# Nanobody substitutions against a gamma-glutamylcyclotransferase AIG2-like domain-containing protein from Rhodobacterales

Target: MTNFFGYGSLVNLKTHKYLNPHPTEIEGWKREWVSSSIHNIAFLSVIPCNFTILQGMRASTKNIGWHALDSRETGYKRHDLPQYGMQMYIGDPAYIDKNIKKPILLSYLDCVIQGFYQHFGREGVAAFFQTTNNWDHPILDDRNSPQYPRSTILSENELNLVNKHLENL

Starting nanobody, numbered sequentially along the chain: QVQLVESGGGLVQPGGSLRLSCVASGFTISRFIMNWFRQAPGKEREFVAGVNSDGSYTYYADSVKGRFTVSRDDAKNTVYLQMNSLKPEDTGVYYCKRGVYGSGGELWGQGTQVTVSS

A model of the two together, with the target as the first chain:
Amino acid sequence: MTNFFGYGSLVNLKTHKYLNPHPTEIEGWKREWVSSSIHNIAFLSVIPCNFTILQGMRASTKNIGWHALDSRETGYKRHDLPQYGMQMYIGDPAYIDKNIKKPILLSYLDCVIQGFYQHFGREGVAAFFQTTNNWDHPILDDRNSPQYPRSTILSENELNLVNKHLENL
Amino acid sequence: QVQLVESGGGLVQPGGSLRLSCVASGFTISRFIMNWFRQAPGKEREFVAGVNSDGSYTYYADSVKGRFTVSRDDAKNTVYLQMNSLKPEDTGVYYCKRGVYGSGGELWGQGTQVTVSS
């Protein structure tokens, strides 16, 4: 099995060159923010959620391999989606801190939203917010000096879109 | 009432070309990702090509890249698949699919047969 489903930064094709990417969806899962037990940040994971459609990006590891992707996704475990012929990364409970609401890096969120906007449009960005839980984490505005290693440069329209959704939280 | 209807399939020799059309009725395609899938006998449906809602991105399976071109004409409510340099392994039923939009479900056409045979 060589296909993965990305639901966060892996949706942004500026962050990787995996083979034959295309937009797709899975049913029965919802995104959630969780706190890292080993870093002072929140990251995206998923949890089962009946009747929820989760948009994301399918791609193949045939060109680069799983080892490189596993290294990128430190703190996650691979989870099989056999009905879709894909695997996805779920936050490893050993690396999740349930007691503290650690900050979401805005540079990370920007990267994720840019990916959803590019492939799913404005309504895909709205769906991202609607299918993501735990927005009660603080947001750290690091745009002037991005801390997320795969941060991207957003256009003014992209920045305005992110800012507008954050205002409505 | 809401449907997708594929056409343009047929029998073609290896190296030939076909152009498939998918006409939507009962809704407008302008807000949707539109995809082509295919299914060979005894196999699962597989992704072939797709185009996002504003046409700014196109997506291709590795097996068709460089040979097939997907396009959309929102004024005609139609999606096209231009298939060049056809091979016997391209044989199958080709389906048009409307991608998921927000909480809406997916929609499939009934398919059109493509047979590549010497």

All structures and binding effects here are computed, not measured.

## I33T + V100L + Y101E

Relative to the starting sequence, is I33T + V100L + Y101E predicted to bind more tightly or more loosely?

Result: Far more loosely, so the start remains the parent sequence. Originally, I33 in CDR1 packs against target P23 and F120, while in CDR3, V100 meets target E25 and I53, and Y101 hydrogen-bonds to target E123. The candidate has no reliable pose. Lost hydrophobic surface or repulsion between glutamates could contribute, but neither is tested separately.

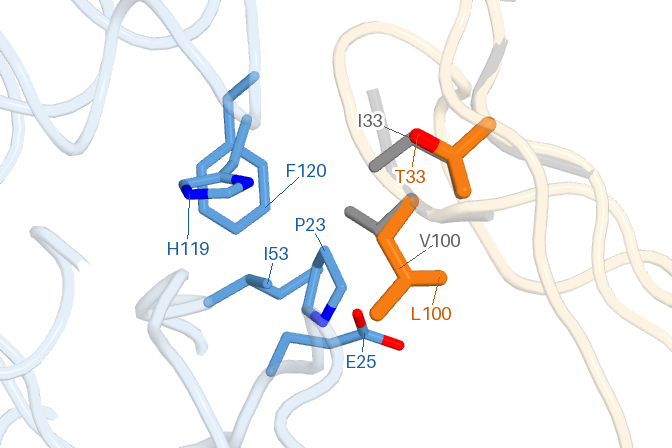
V100L and I33T are overlaid on the earlier pose near target P23, E25, I53 and F120, with old side chains gray, new ones orange and target residues blue. In every panel, a dashed line is a polar contact in that particular model; some don't hold up in repeat predictions, and the text doesn't count them.

## I33L

Is the I33L candidate a stronger or weaker predicted binder than the parent sequence?

Result: Stronger, and L33 is carried forward. Both isomers pack against target P23 and F120, so the contacts do not explain the gain. Leucine, which branches farther from the backbone, may fit this nonpolar patch better.

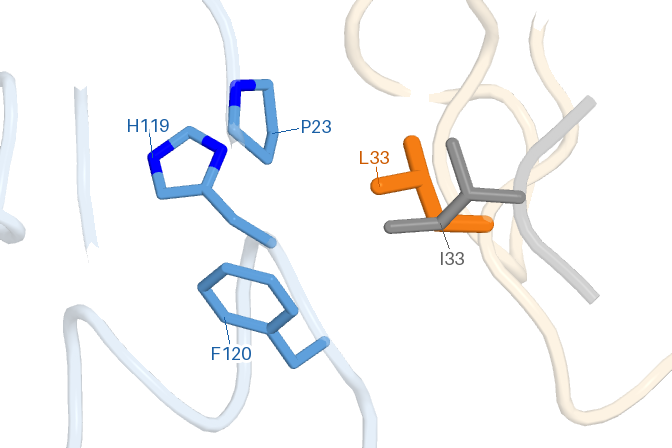
I33L is shown with target P23, H119 and F120.

## Y101R

Does Y101R impair predicted binding?

Result: Yes, severely, and the parent sequence stands. Y101 rests against target E123. Arginine could in principle pair with that acid, yet the candidate cannot be placed with confidence. Complementary charge is evidently not enough in this sequence.

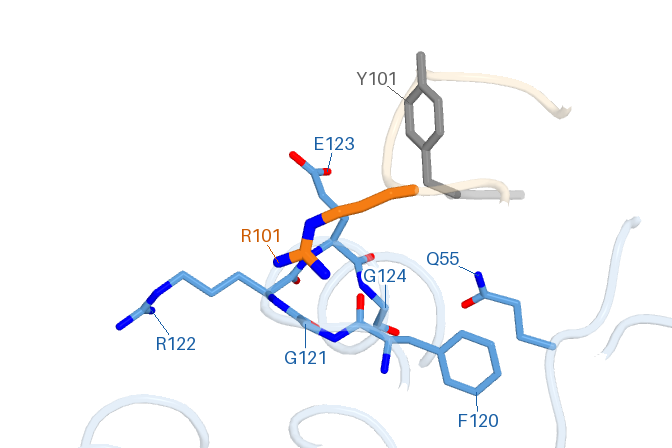
Y101R is overlaid on the earlier pose near target Q55, F120 and E123.

## S53P

Would swapping the parent sequence for S53P improve our hit in the predictions?

Result: Yes, an improvement, and P53 is kept. In CDR2, S53 only grazes target G121, whereas proline packs against target F120. The binder's F32 also gains contact with target E123. Proline's nonpolar ring probably suits the aromatic surface and may steady the loop.

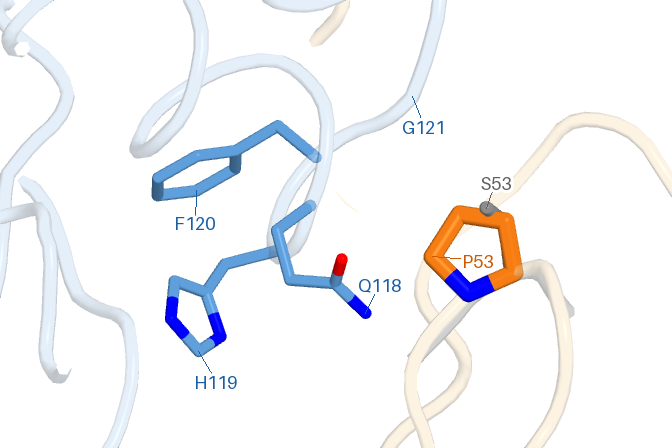
S53P is shown with target H119, F120 and G121.

## N52R

Is any binding benefit expected from N52R?

Result: None. It is a major liability and is dropped. N52 in CDR2 hydrogen-bonds to the backbone of target Q118 and lies against target H119. Arginine leaves no dependable pose, perhaps because it is too long for a polar contact so close to the helix.

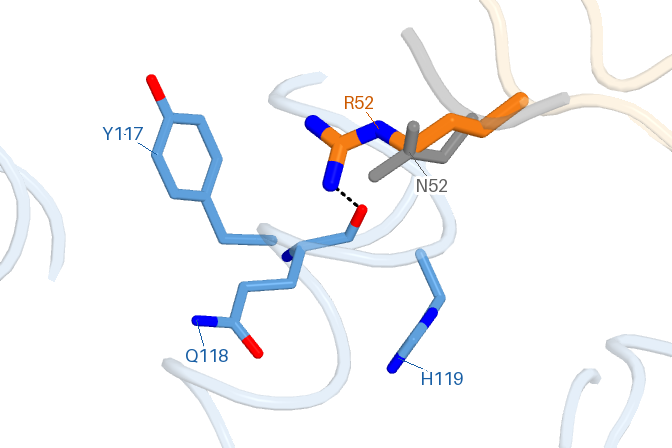
N52R is shown with target Y117, Q118 and H119.

## Y57F

Relative to the parent sequence, is Y57F modelled as a tighter or looser binder?

Result: Neither; predicted affinity is about the same, and Y57 stays. Both rings at this CDR2 position pack against target L13, Q118 and H119, suggesting that the hydroxyl adds little. The binder's S56 loses its hydrogen bond to target Q118 without evident cost.

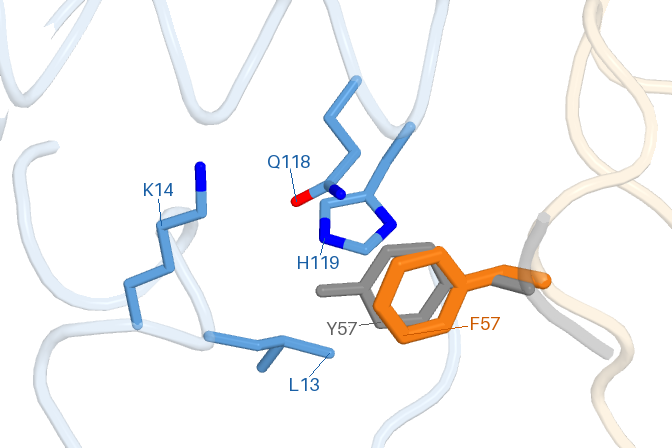
Y57F is shown with target L13, Q118 and H119.

## L33S

Is L33S predicted to be stronger or weaker than the parent sequence?

Result: Much weaker, so L33 stays. Leucine covers target P23 and F120, while serine merely brushes target H119. The binder also loses F32's packing against target E123 and S56's bond to target Q118. A small polar side chain apparently cannot fill this hydrophobic site.

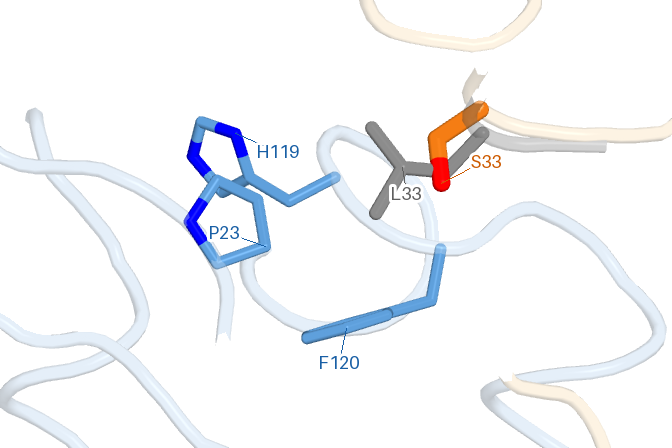
L33S is shown with target P23, H119 and F120.

## V100G + G105H

Does V100G + G105H impair modelled binding?

Result: No, it improves it, and both substitutions enter the parent sequence. V100 by now only skims target E25, I53 and Q55, whereas G100 forms backbone hydrogen bonds to E25 and Q55. Glycine may let CDR3 approach these strand residues, although the binder's Y101 stops packing against target E123. Position 105 makes no lasting contact either way, but an indirect contribution cannot be excluded.

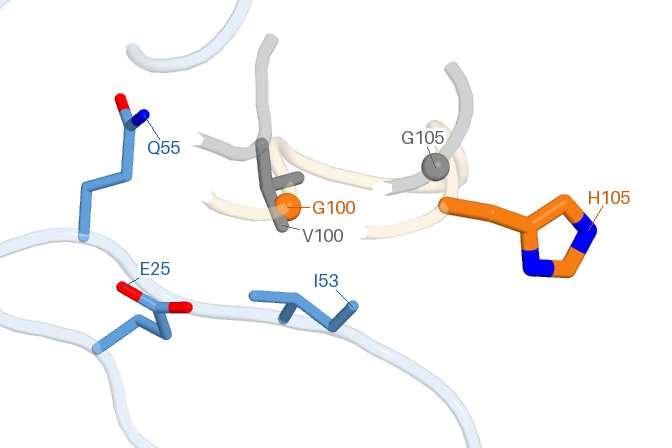
V100G and G105H are shown with target E25, I53 and Q55.

## Y59F + G99A + G100A

Would moving to Y59F + G99A + G100A be a predicted improvement?

Result: No, a large setback, and none is kept. In CDR2, F59 still packs against target H22 and P23 but lacks tyrosine's hydrogen bond to target H119. In CDR3, A99 loses glycine's slight contact with target E25, and A100 keeps the backbone bond to target Q55 but not to E25. The missing hydroxyl or a less flexible loop could be responsible.

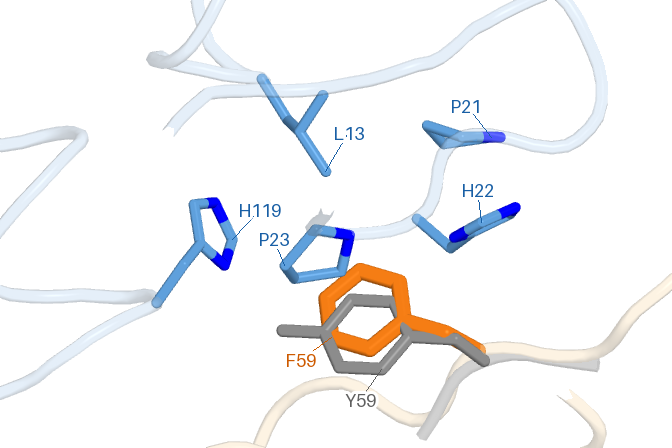
Y59F is shown with target H22, P23 and H119.

## G99T

Does G99T bring any predicted binding benefit?

Result: None. It is a serious liability, and G99 stays. Glycine hardly contacts target E25, yet threonine leaves the pose uncertain. Since the A99 candidate also fares badly, CDR3 may need glycine's small size or backbone freedom here.

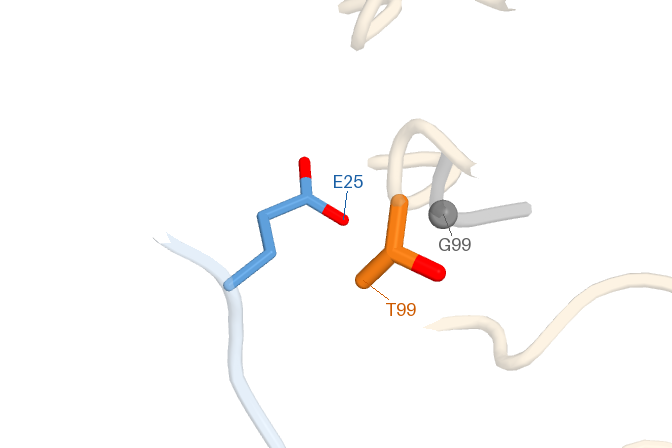
G99T is shown with target E25.

## S56F

Is S56F expected to bind more tightly or more loosely than the parent sequence?

Result: More loosely, so S56 stays. This CDR2 serine hydrogen-bonds to target Q118, while phenylalanine finds no steady partner. Y57F loses the same bond harmlessly, so the bulky, unpaired ring may be part of the problem.

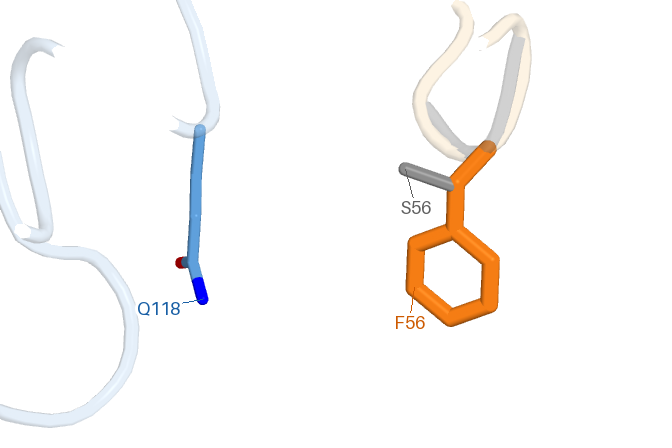
S56F is shown with target Q118.

## R31N + D54S + Y57F

Is R31N + D54S + Y57F a stronger or weaker predicted binder than the parent sequence?

Result: Neither, about on par, and the parent sequence is retained. In CDR1, R31's salt bridge to target E123 gives way to asparagine's faint contact with F120 and E123. In CDR2, S54 loses aspartate's marginal contact with target Q118, S56 loses its bond there, and F57 keeps only target H119. The contacts do not explain why these losses are tolerated.

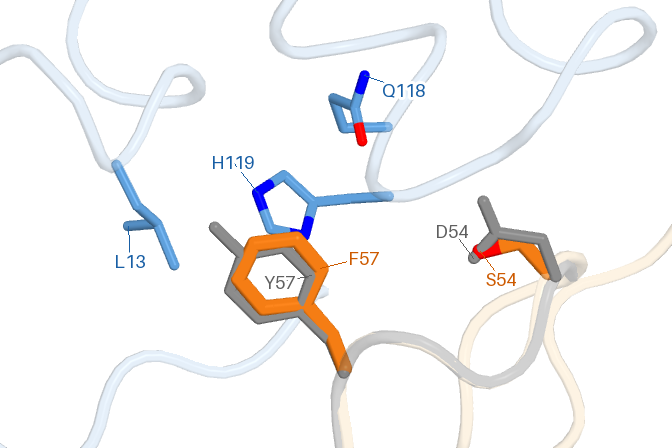
Y57F and D54S are shown with target L13, Q118 and H119.

## R31K + Y101R

Is binding predicted to suffer with R31K + Y101R?

Result: Yes, greatly, and both are discarded. R31 pairs with target E123, while Y101 only brushes target I53, Q55, E123 and A127. Although both new side chains are positive, no trustworthy pose emerges. Y101R also fares badly alone in an earlier parent sequence, so lysine cannot be singled out.

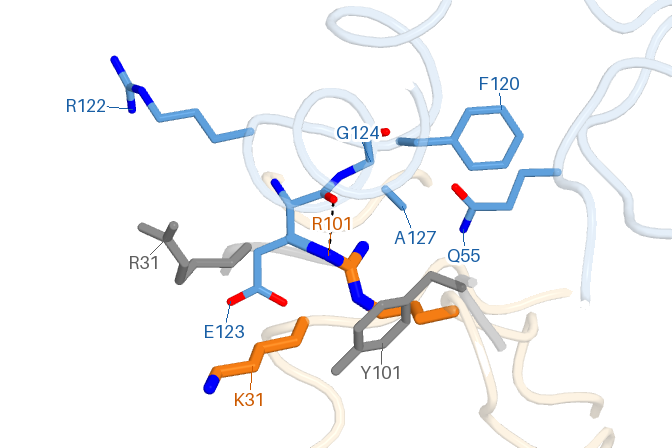
Y101R and R31K are shown with target Q55, F120, E123 and A127.

## F32L + P53T + G100P

Would replacing the parent sequence with F32L + P53T + G100P improve predicted binding?

Result: No, a setback, so nothing carries forward. L32 loses phenylalanine's packing against target E123, and T53 keeps target F120 but not G121. P100 packs against target P23, T24 and E25 and retains the backbone bond to Q55, but proline has no amide hydrogen to donate, and the bond to E25 disappears. The binder's R31 and K97 lose their salt bridges to target E123 and E25, respectively, and its N52 stops packing against target H119. These losses plausibly outweigh the new packing.

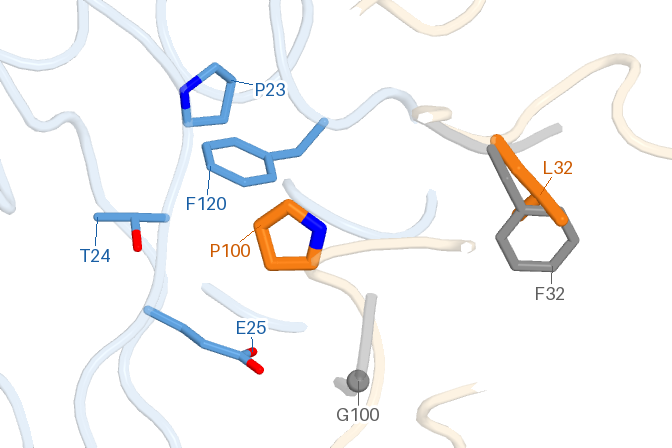
G100P and F32L are shown near target P23, E25 and F120, with the old binder overlaid on the new pose.

## D54N + T58Q + Y101R

Is there any binding benefit from D54N + T58Q + Y101R?

Result: Yes, a predicted benefit, and all three are adopted. Where Y101 makes only glancing contacts, R101 packs against target Q55, E123 and A127 and forms a salt bridge with E123. Meanwhile, the binder's L33 loses target F120, and its G100 loses the bond to target E25. In CDR2, position 54 still just grazes target Q118, and position 58 has no steady contact. Given arginine's earlier showings, its value seems to depend on the surrounding sequence, perhaps on these CDR2 substitutions, though the contacts do not show how.

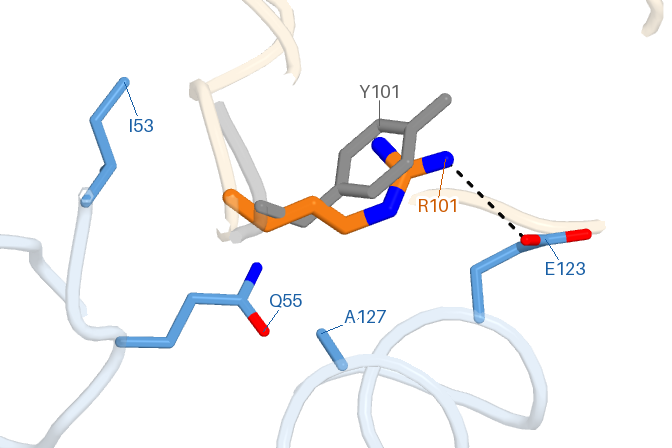
Y101R is shown with target I53, Q55, E123 and A127.

## What the predictions favor

The best design carries I33L + S53P + D54N + T58Q + V100G + Y101R + G105H. It has a confidently modelled interface and is predicted to bind far better than the start.

Final sequence: QVQLVESGGGLVQPGGSLRLSCVASGFTISRFLMNWFRQAPGKEREFVAGVNPNGSYQYYADSVKGRFTVSRDDAKNTVYLQMNSLKPEDTGVYYCKRGGRGSGHELWGQGTQVTVSS

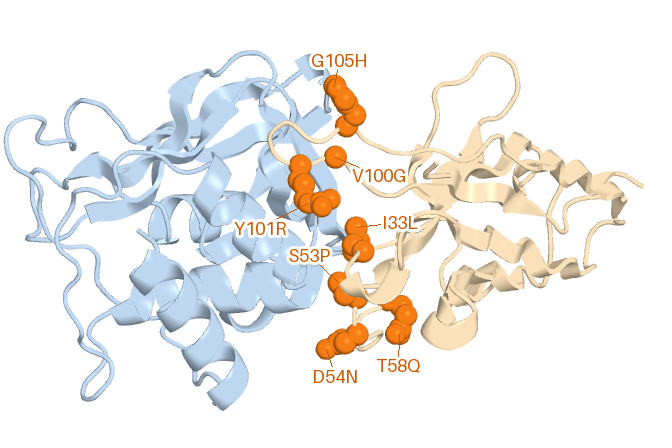
The whole final complex shows the target in pale blue, the binder in pale orange and side chains that differ from the start as orange spheres.

Around target P23 and F120, the predictions favor nonpolar packing from the binder's L33 and P53. Target Q118 and H119 suit a compact polar N52, an aromatic ring at binder position 57, and Y59, whose hydroxyl bonds to H119. The framework contributes F47 against target H22 and K65 bonded to target N20.

The target's acids pair with positive side chains: E25 with the binder's K97, and E123 with its R31 and R101. However, R31 is replaceable in one combination, and R101 is favored only alongside N54 and Q58. In CDR3, the best design keeps glycine at 99 and 100, and its G102 bonds backbone to backbone with target I53. The binder's E106 remains near the like-charged target E25, and no candidate tests changing it.

The predictions argue against serine at binder position 33, arginine at 52, phenylalanine at 56, threonine at 99, and adding charge without regard to the surrounding sequence.